The target is a DUF222 domain-containing protein from Micrococcales: MPTFEDPSRDADELAEAARGLAYATRQIESPEDTYEVLGSLHLTLSRIKQGLQQLAAWHDRRASFAATDDGDRVAGHDHTVKAGGWLMIAAASTEQVVQLVMKAHSENGRIAWQPDSAPTRSAGLAEVLAEREAALDPELPASGHTNQSTGLTR

The starting binder is a nanobody, numbered sequentially along its chain: QVQLVESGGGSVQAGGSLRLSCAASGVTISTLRLGWFRQAPGKQREFVAAILSSDGGTYYADSVKGRFTITRDNAKNTMYLQMDSLKPEDTAVYYCNAFDASSSSNGQSYWGQGTQVTVSS

Computed backbone of the complex, before any changes:
């Protein structure tokens, strides 16, 4: 649940959600999920870019307040300027990633996923029951994806 | 519409000098954080120099300190990078950057298209 007020908590939740996505995308059972995942990734990366820009701005505003642990204000200021610089580069790089994900999402939206020809696909209850009925009477076709094309929809 | 346009890039021998310009339109640079970045082939973009919006101070990467000078001319809405004592490792595409660091913005930033600097040994 986003806090909108506690950036450390929101960043931790983002990291945990990213871990879940990294695991869930190892094996995708429903091809239609890929379109929604790419759309959500586009939005996520755009929001991360904004966060990087705002963190860079924060460092610029606070540079005069910085010091190192041993009280060196010149070095602290220098570190703050450099951190802001890396964050600006990171934001620009993230924009390039956003553009690439948008292109992948556009191509993905043009795909009509074809059914797997193997008979071991996951099936709903109705399809399982139809397969049981076909096994009792081997001359009857199974559900509507036997010799007929069954297209996937987005 | 905001544009930053770099110019002044080119080829020079080691020890030479170049002056890069970055002309801004659609935005007034006097209140922005201003900066120069560079990217050598096959390397990631790196910080070169900045003028901070908070105190107007100038800051430089260690590799260019003492050789490069960032300045601005608010009347011409233009920032500059004077590059002296150039070395082959300064060869890169140089990008200017302007950035609104105010708390009332989203950290809006603008980048130029880049200008090539080549330093031959």

All the structures here, and all the gains, losses and neutral effects, are computed rather than measured.

Does a variant with the replacements L52I, S54G, G107S and Q108N show enhanced predicted affinity over the starting design? No, greatly diminished. Originally, the binder's L52 in CDR2 rests against target V81, and the backbone of its G107 in CDR3 hydrogen-bonds to target Q53; the other two positions only graze the target. The variant cannot be placed reliably, so no single cause emerges.

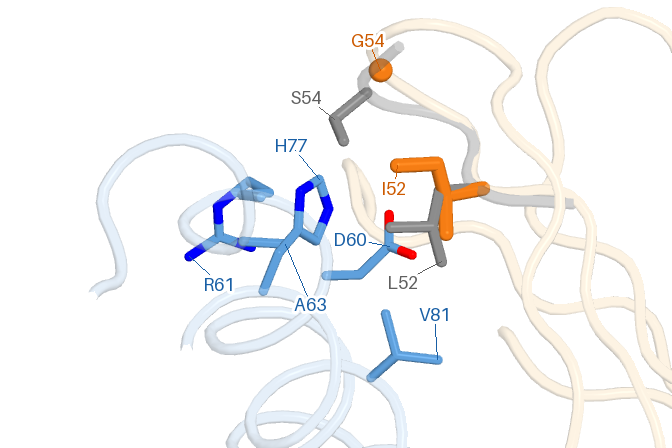
L52I and S54G, overlaid on the earlier pose near target D60 and V81, with old side chains gray, new ones orange and target residues blue. Each close-up shows one of several predicted models, with close polar atoms joined by dashes; a bond that most other predictions lack is treated as absent in the text.

Is the D55G and F99M variant a weaker or stronger predicted partner for the target? Much stronger, it appears. In CDR3, M99 keeps the phenylalanine's contacts with target A56, A57 and M88 and adds target D60. Flexible methionine may fit this helical surface better than a rigid ring. In CDR2, D55G removes a charge that only brushed target H77. Either could be responsible, and both enter the working design.

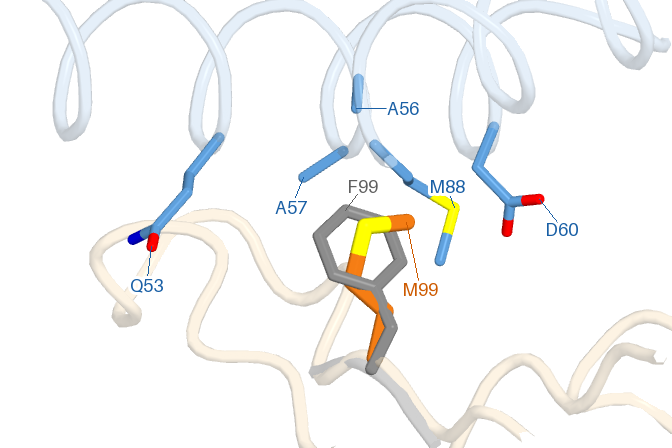
F99M beside target A56, A57, D60 and M88.

Could R33Y with G107Q give the binder a tighter hold in the model? No, a far looser one, with no dependable pose. The binder's R33 in CDR1 forms a salt bridge with target D60 and lies against target M88, while its G107 makes little contact. Uncharged tyrosine cannot supply that bridge, a plausible cause, though the glutamine may contribute.

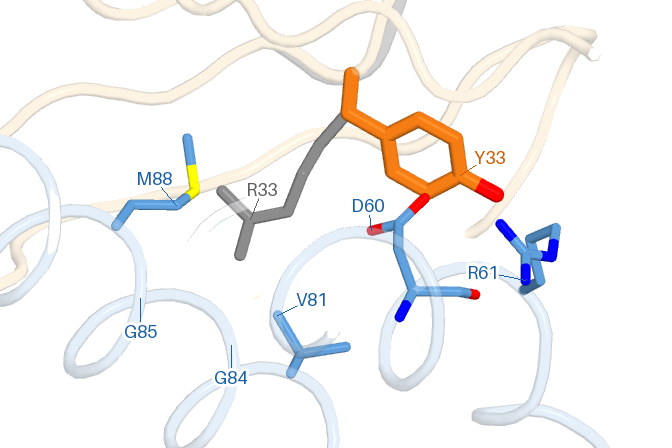
R33Y, overlaid on the earlier pose near target D60, V81 and M88.

Would the binder be expected to bind better or worse after L52T and S103P? Much worse, apparently. Threonine, like leucine, only skims target D60 and V81, and proline keeps the serine's contact with target R61. Framework F47 loses its contact with target K82. These small shifts hardly explain the drop; proline may constrain CDR3 unfavorably.

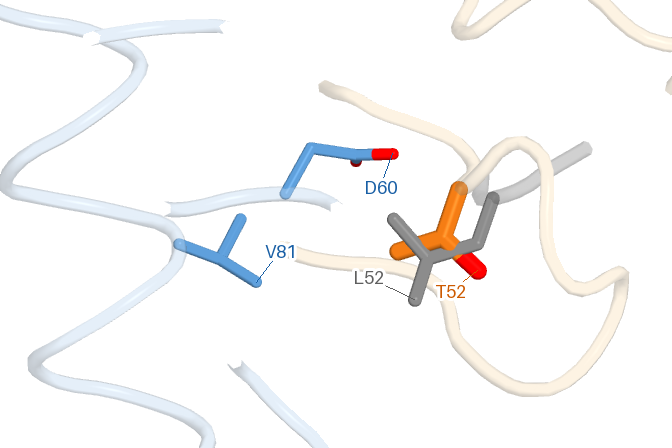
L52T beside target D60 and V81.

Does the N97A variant show enhanced computed affinity over the working design? Yes, enhanced. At the base of CDR3, both side chains only graze target M88, while the binder's Y60 gains a backbone hydrogen bond to target K82. A small nonpolar residue may let the binder settle better beside the methionine. N97A is carried forward.

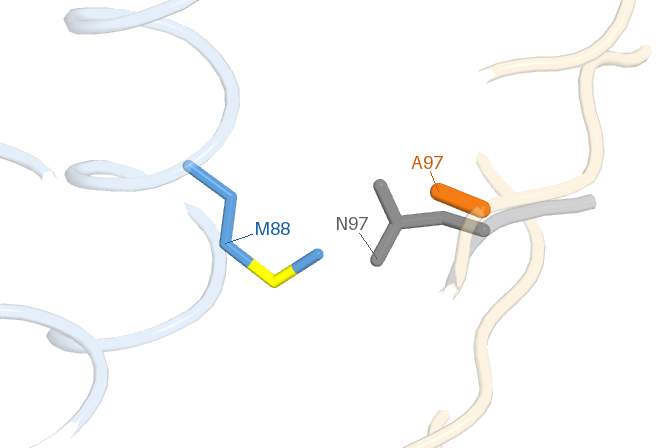
N97A near target M88.

Is the A101S variant a weaker or stronger partner in the prediction? Apparently neither. This CDR3 position already touches target A57 and bonds through its backbone to target R61. The new hydroxyl adds a hydrogen bond to target D60, but the binder's M99 loses contact with that aspartate, perhaps offsetting it. The working design keeps alanine.

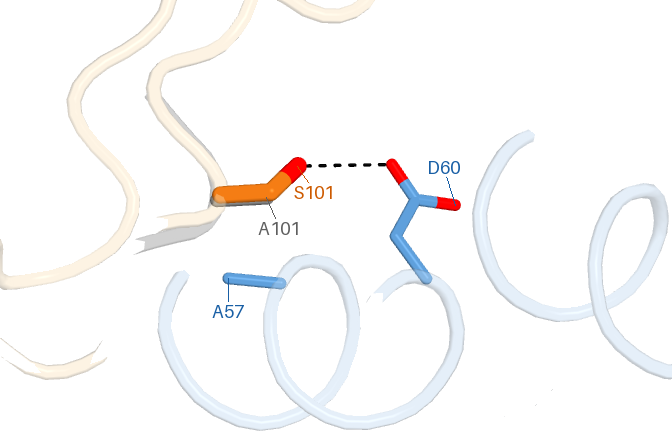
A101S beside target A57 and D60.

Could R33Y, L52I, N106S and G107E together tighten the predicted hold? No, it is far looser, and the pose is uncertain. The salt bridge to target D60 again loses its arginine. Also altered are the binder's L52, against target V81, and N106, which touches target Q54 and bonds through its backbone to target Q53. Their effects cannot be separated.

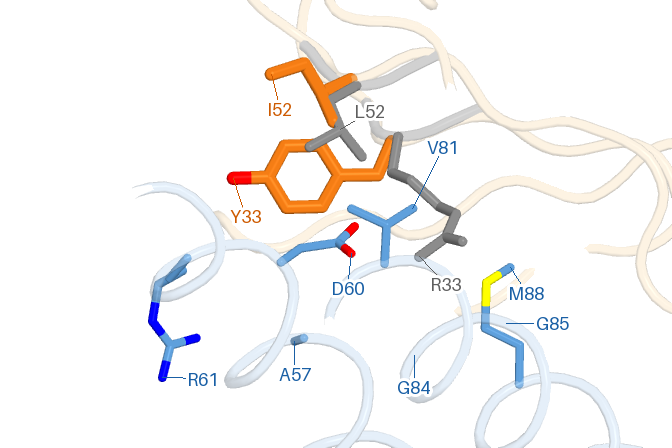
R33Y and L52I, overlaid on the earlier pose near target D60, V81 and M88.

Would the modelled binder bind better or worse after A101I? Neither, it should be similar. The larger side chain extends its reach from target A57 to D60 and R61, but the binder's L52 and M99 each lose a contact. There seems to be room for bulk here without any reward, and the replacement is left behind.

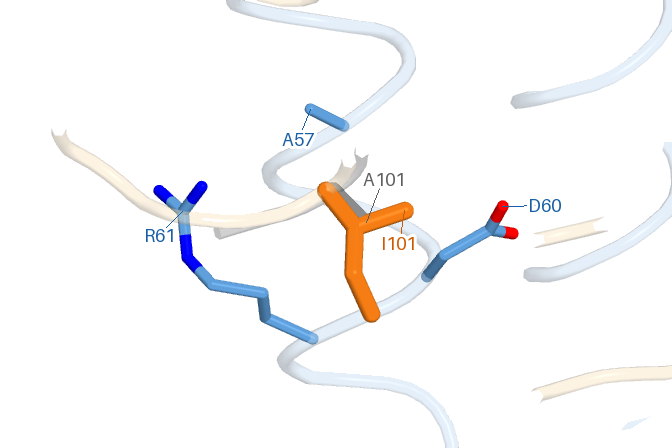
A101I beside target A57, D60 and R61.

Does a CDR3 carrying D100Y, S102N, G107S and S109G show enhanced predicted affinity? No, diminished. The binder's S107 now touches target Q53 and Q54 and makes a backbone hydrogen bond to the former, while the other three remain peripheral. However, the binder's A101 and N106 lose their backbone bonds, and its S103 swaps packing for one. The loop appears to trade contacts unprofitably.

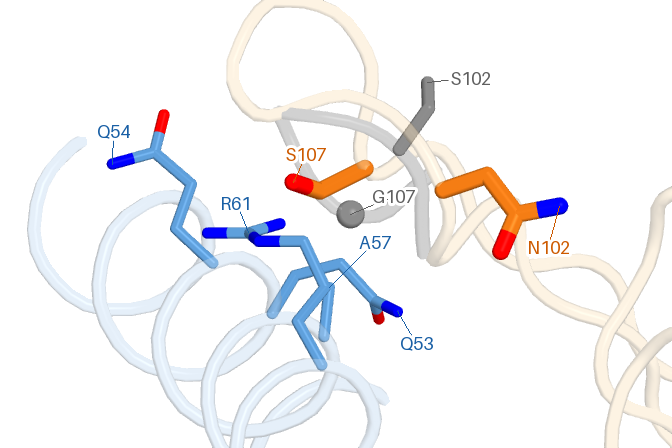
G107S and S102N near target Q53, Q54, A57 and R61.

Is the L52H variant expected to be a weaker or stronger partner? Apparently neither. Histidine gives up the leucine's contact with target V81 and hydrogen-bonds to the backbone of target D60, which the binder's S53 also engages. Polar contacts seem to compensate for the nonpolar one, and leucine stays.

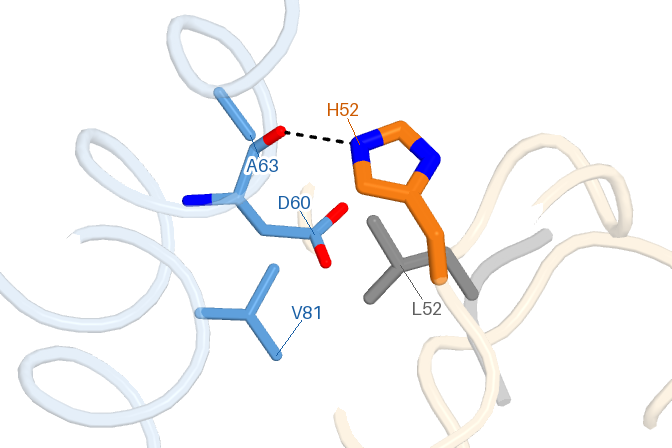
L52H near target D60, A63 and V81.

Could R33Y with N106I give a tighter computed hold? No, a far looser one, again without a trustworthy pose. Isoleucine removes a polar side chain beside target Q54, and tyrosine removes the charge facing target D60. Three heavy losses now share R33Y, which implicates the arginine, although it is never replaced alone.

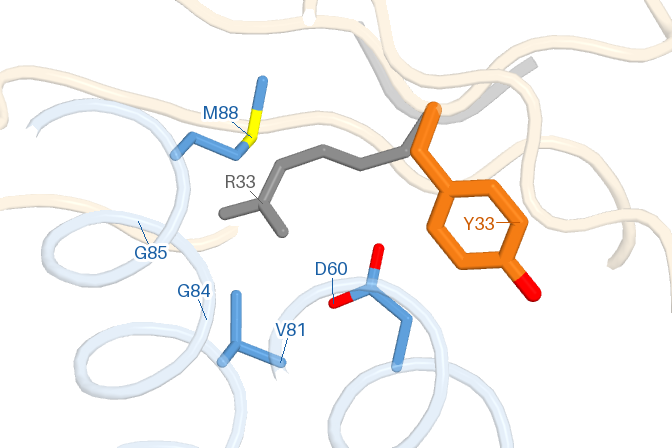
R33Y, overlaid on the earlier pose near target D60, V81 and M88.

Would predicted binding be better or worse after Y59W? Neither, it should be similar. In CDR2, tryptophan covers the same target residues as tyrosine: H77, D78 and V81. A larger ring apparently finds nothing more to use, and the working design is unchanged.

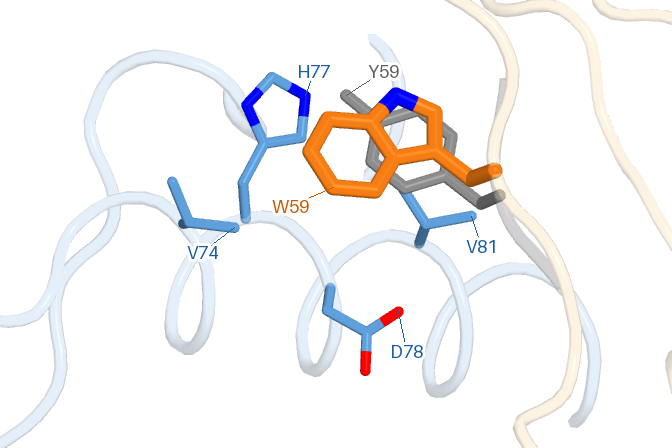
Y59W beside target H77, D78 and V81.

Does the L52F variant show enhanced affinity in the model? No, diminished. Phenylalanine keeps target V81 and adds target A63 and H77, yet the binder's Y60 loses its backbone bond to target K82. Y59W loses that bond without penalty, so the contacts leave this result unexplained. Touching more residues need not mean fitting better.

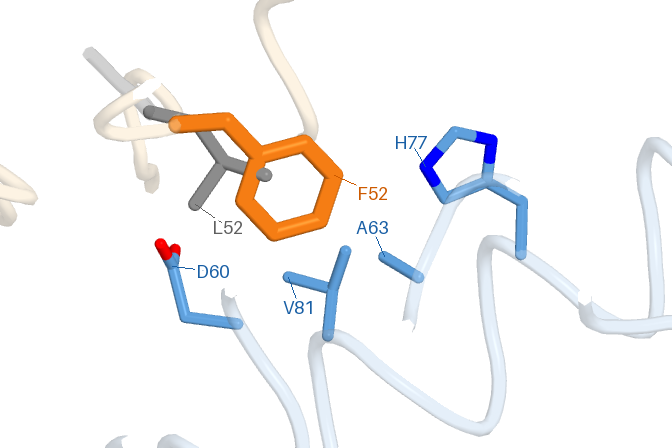
L52F beside target A63, H77 and V81.

Is the variant with L52T, Y59A, A98T and A101S a weaker or stronger predicted partner? Stronger, it appears. In CDR2, T52 makes only glancing contacts and A59 retains just target V81. In CDR3, T98 still only grazes target M88. The binder's S101 and S53 both hydrogen-bond to target D60, and its framework E46 meets target W86.

Smaller CDR2 side chains may let the binder seat differently. Yet A101S alone is neutral and L52T earlier accompanies a loss, so the credit belongs to the combination. All four join the working design.

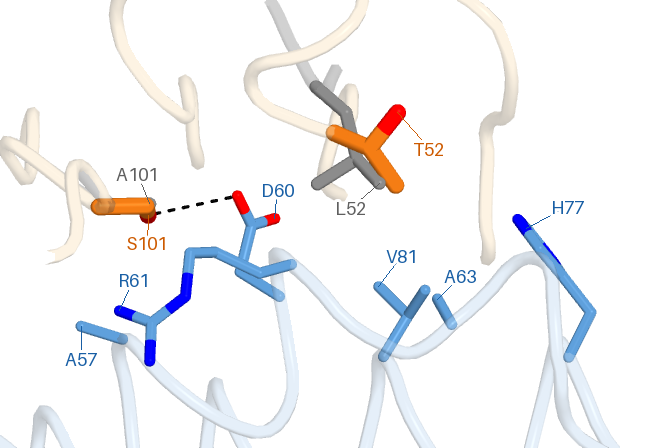
A101S and L52T near target A57, D60, R61 and V81.

Could T98S give the binder a tighter modelled hold? No, the hold stays similar. Both side chains have only a marginal contact with target M88, so the methyl group seems to matter little. Threonine is retained.

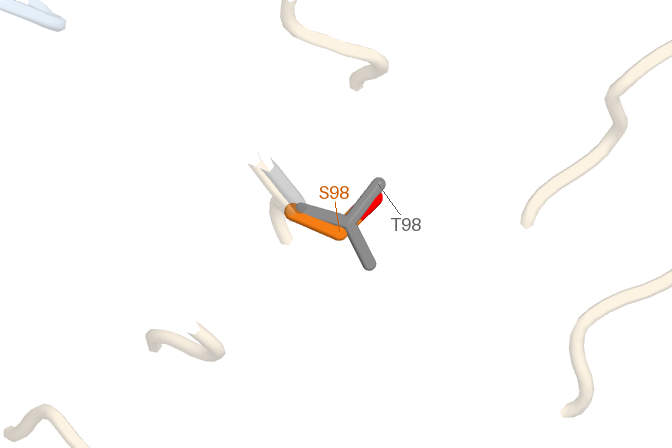
T98S, with no target residue close enough to be drawn.

Would the binder be predicted to bind better or worse after T58S? Neither, it should be similar. This CDR2 position sits at the fringe of target H77 and D78 with either side chain, which probably explains the indifference. Threonine stays here too.

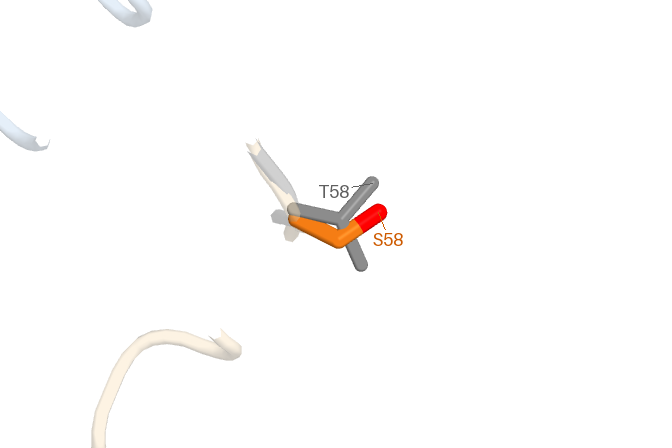
T58S, with no target residue close enough to be drawn.

The best design overall carries L52T, D55G, Y59A, N97A, A98T, F99M and A101S. It has a confidently modelled interface and is predicted to bind far better than the start: QVQLVESGGGSVQAGGSLRLSCAASGVTISTLRLGWFRQAPGKQREFVAAITSSGGGTAYADSVKGRFTITRDNAKNTMYLQMDSLKPEDTAVYYCATMDSSSSSNGQSYWGQGTQVTVSS

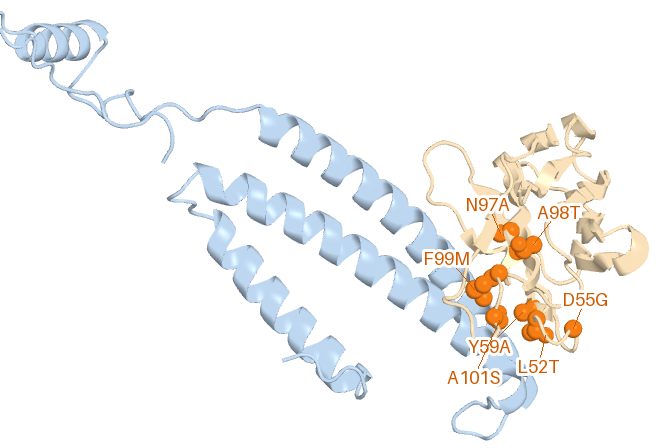
The final complex, with the target pale blue, the binder pale orange and the side chains that differ from the start as orange spheres.

On this helical target, the predictions favor a binder that surrounds target D60 with polar partners: a positive charge from R33 and hydrogen bonds from S53 and S101. They also favor nonpolar cover for target A56, A57, M88, I89 and A92, supplied by the binder's M99 and its framework F37 and W111. At the edges, the binder's D62 and K65 pair with the opposite charges of target K82 and D78, and its N106 meets the target's glutamines. The framework positions are never varied, so their importance is inferred from the pose.

Small side chains are favored at binder position 97 and, as part of a combination, at 52 and 59. The predictions argue against phenylalanine at binder position 52 and, less directly, against tyrosine at 33, proline at 103 and replacing G107. Extra bulk at binder position 59 or 101 brings no predicted gain.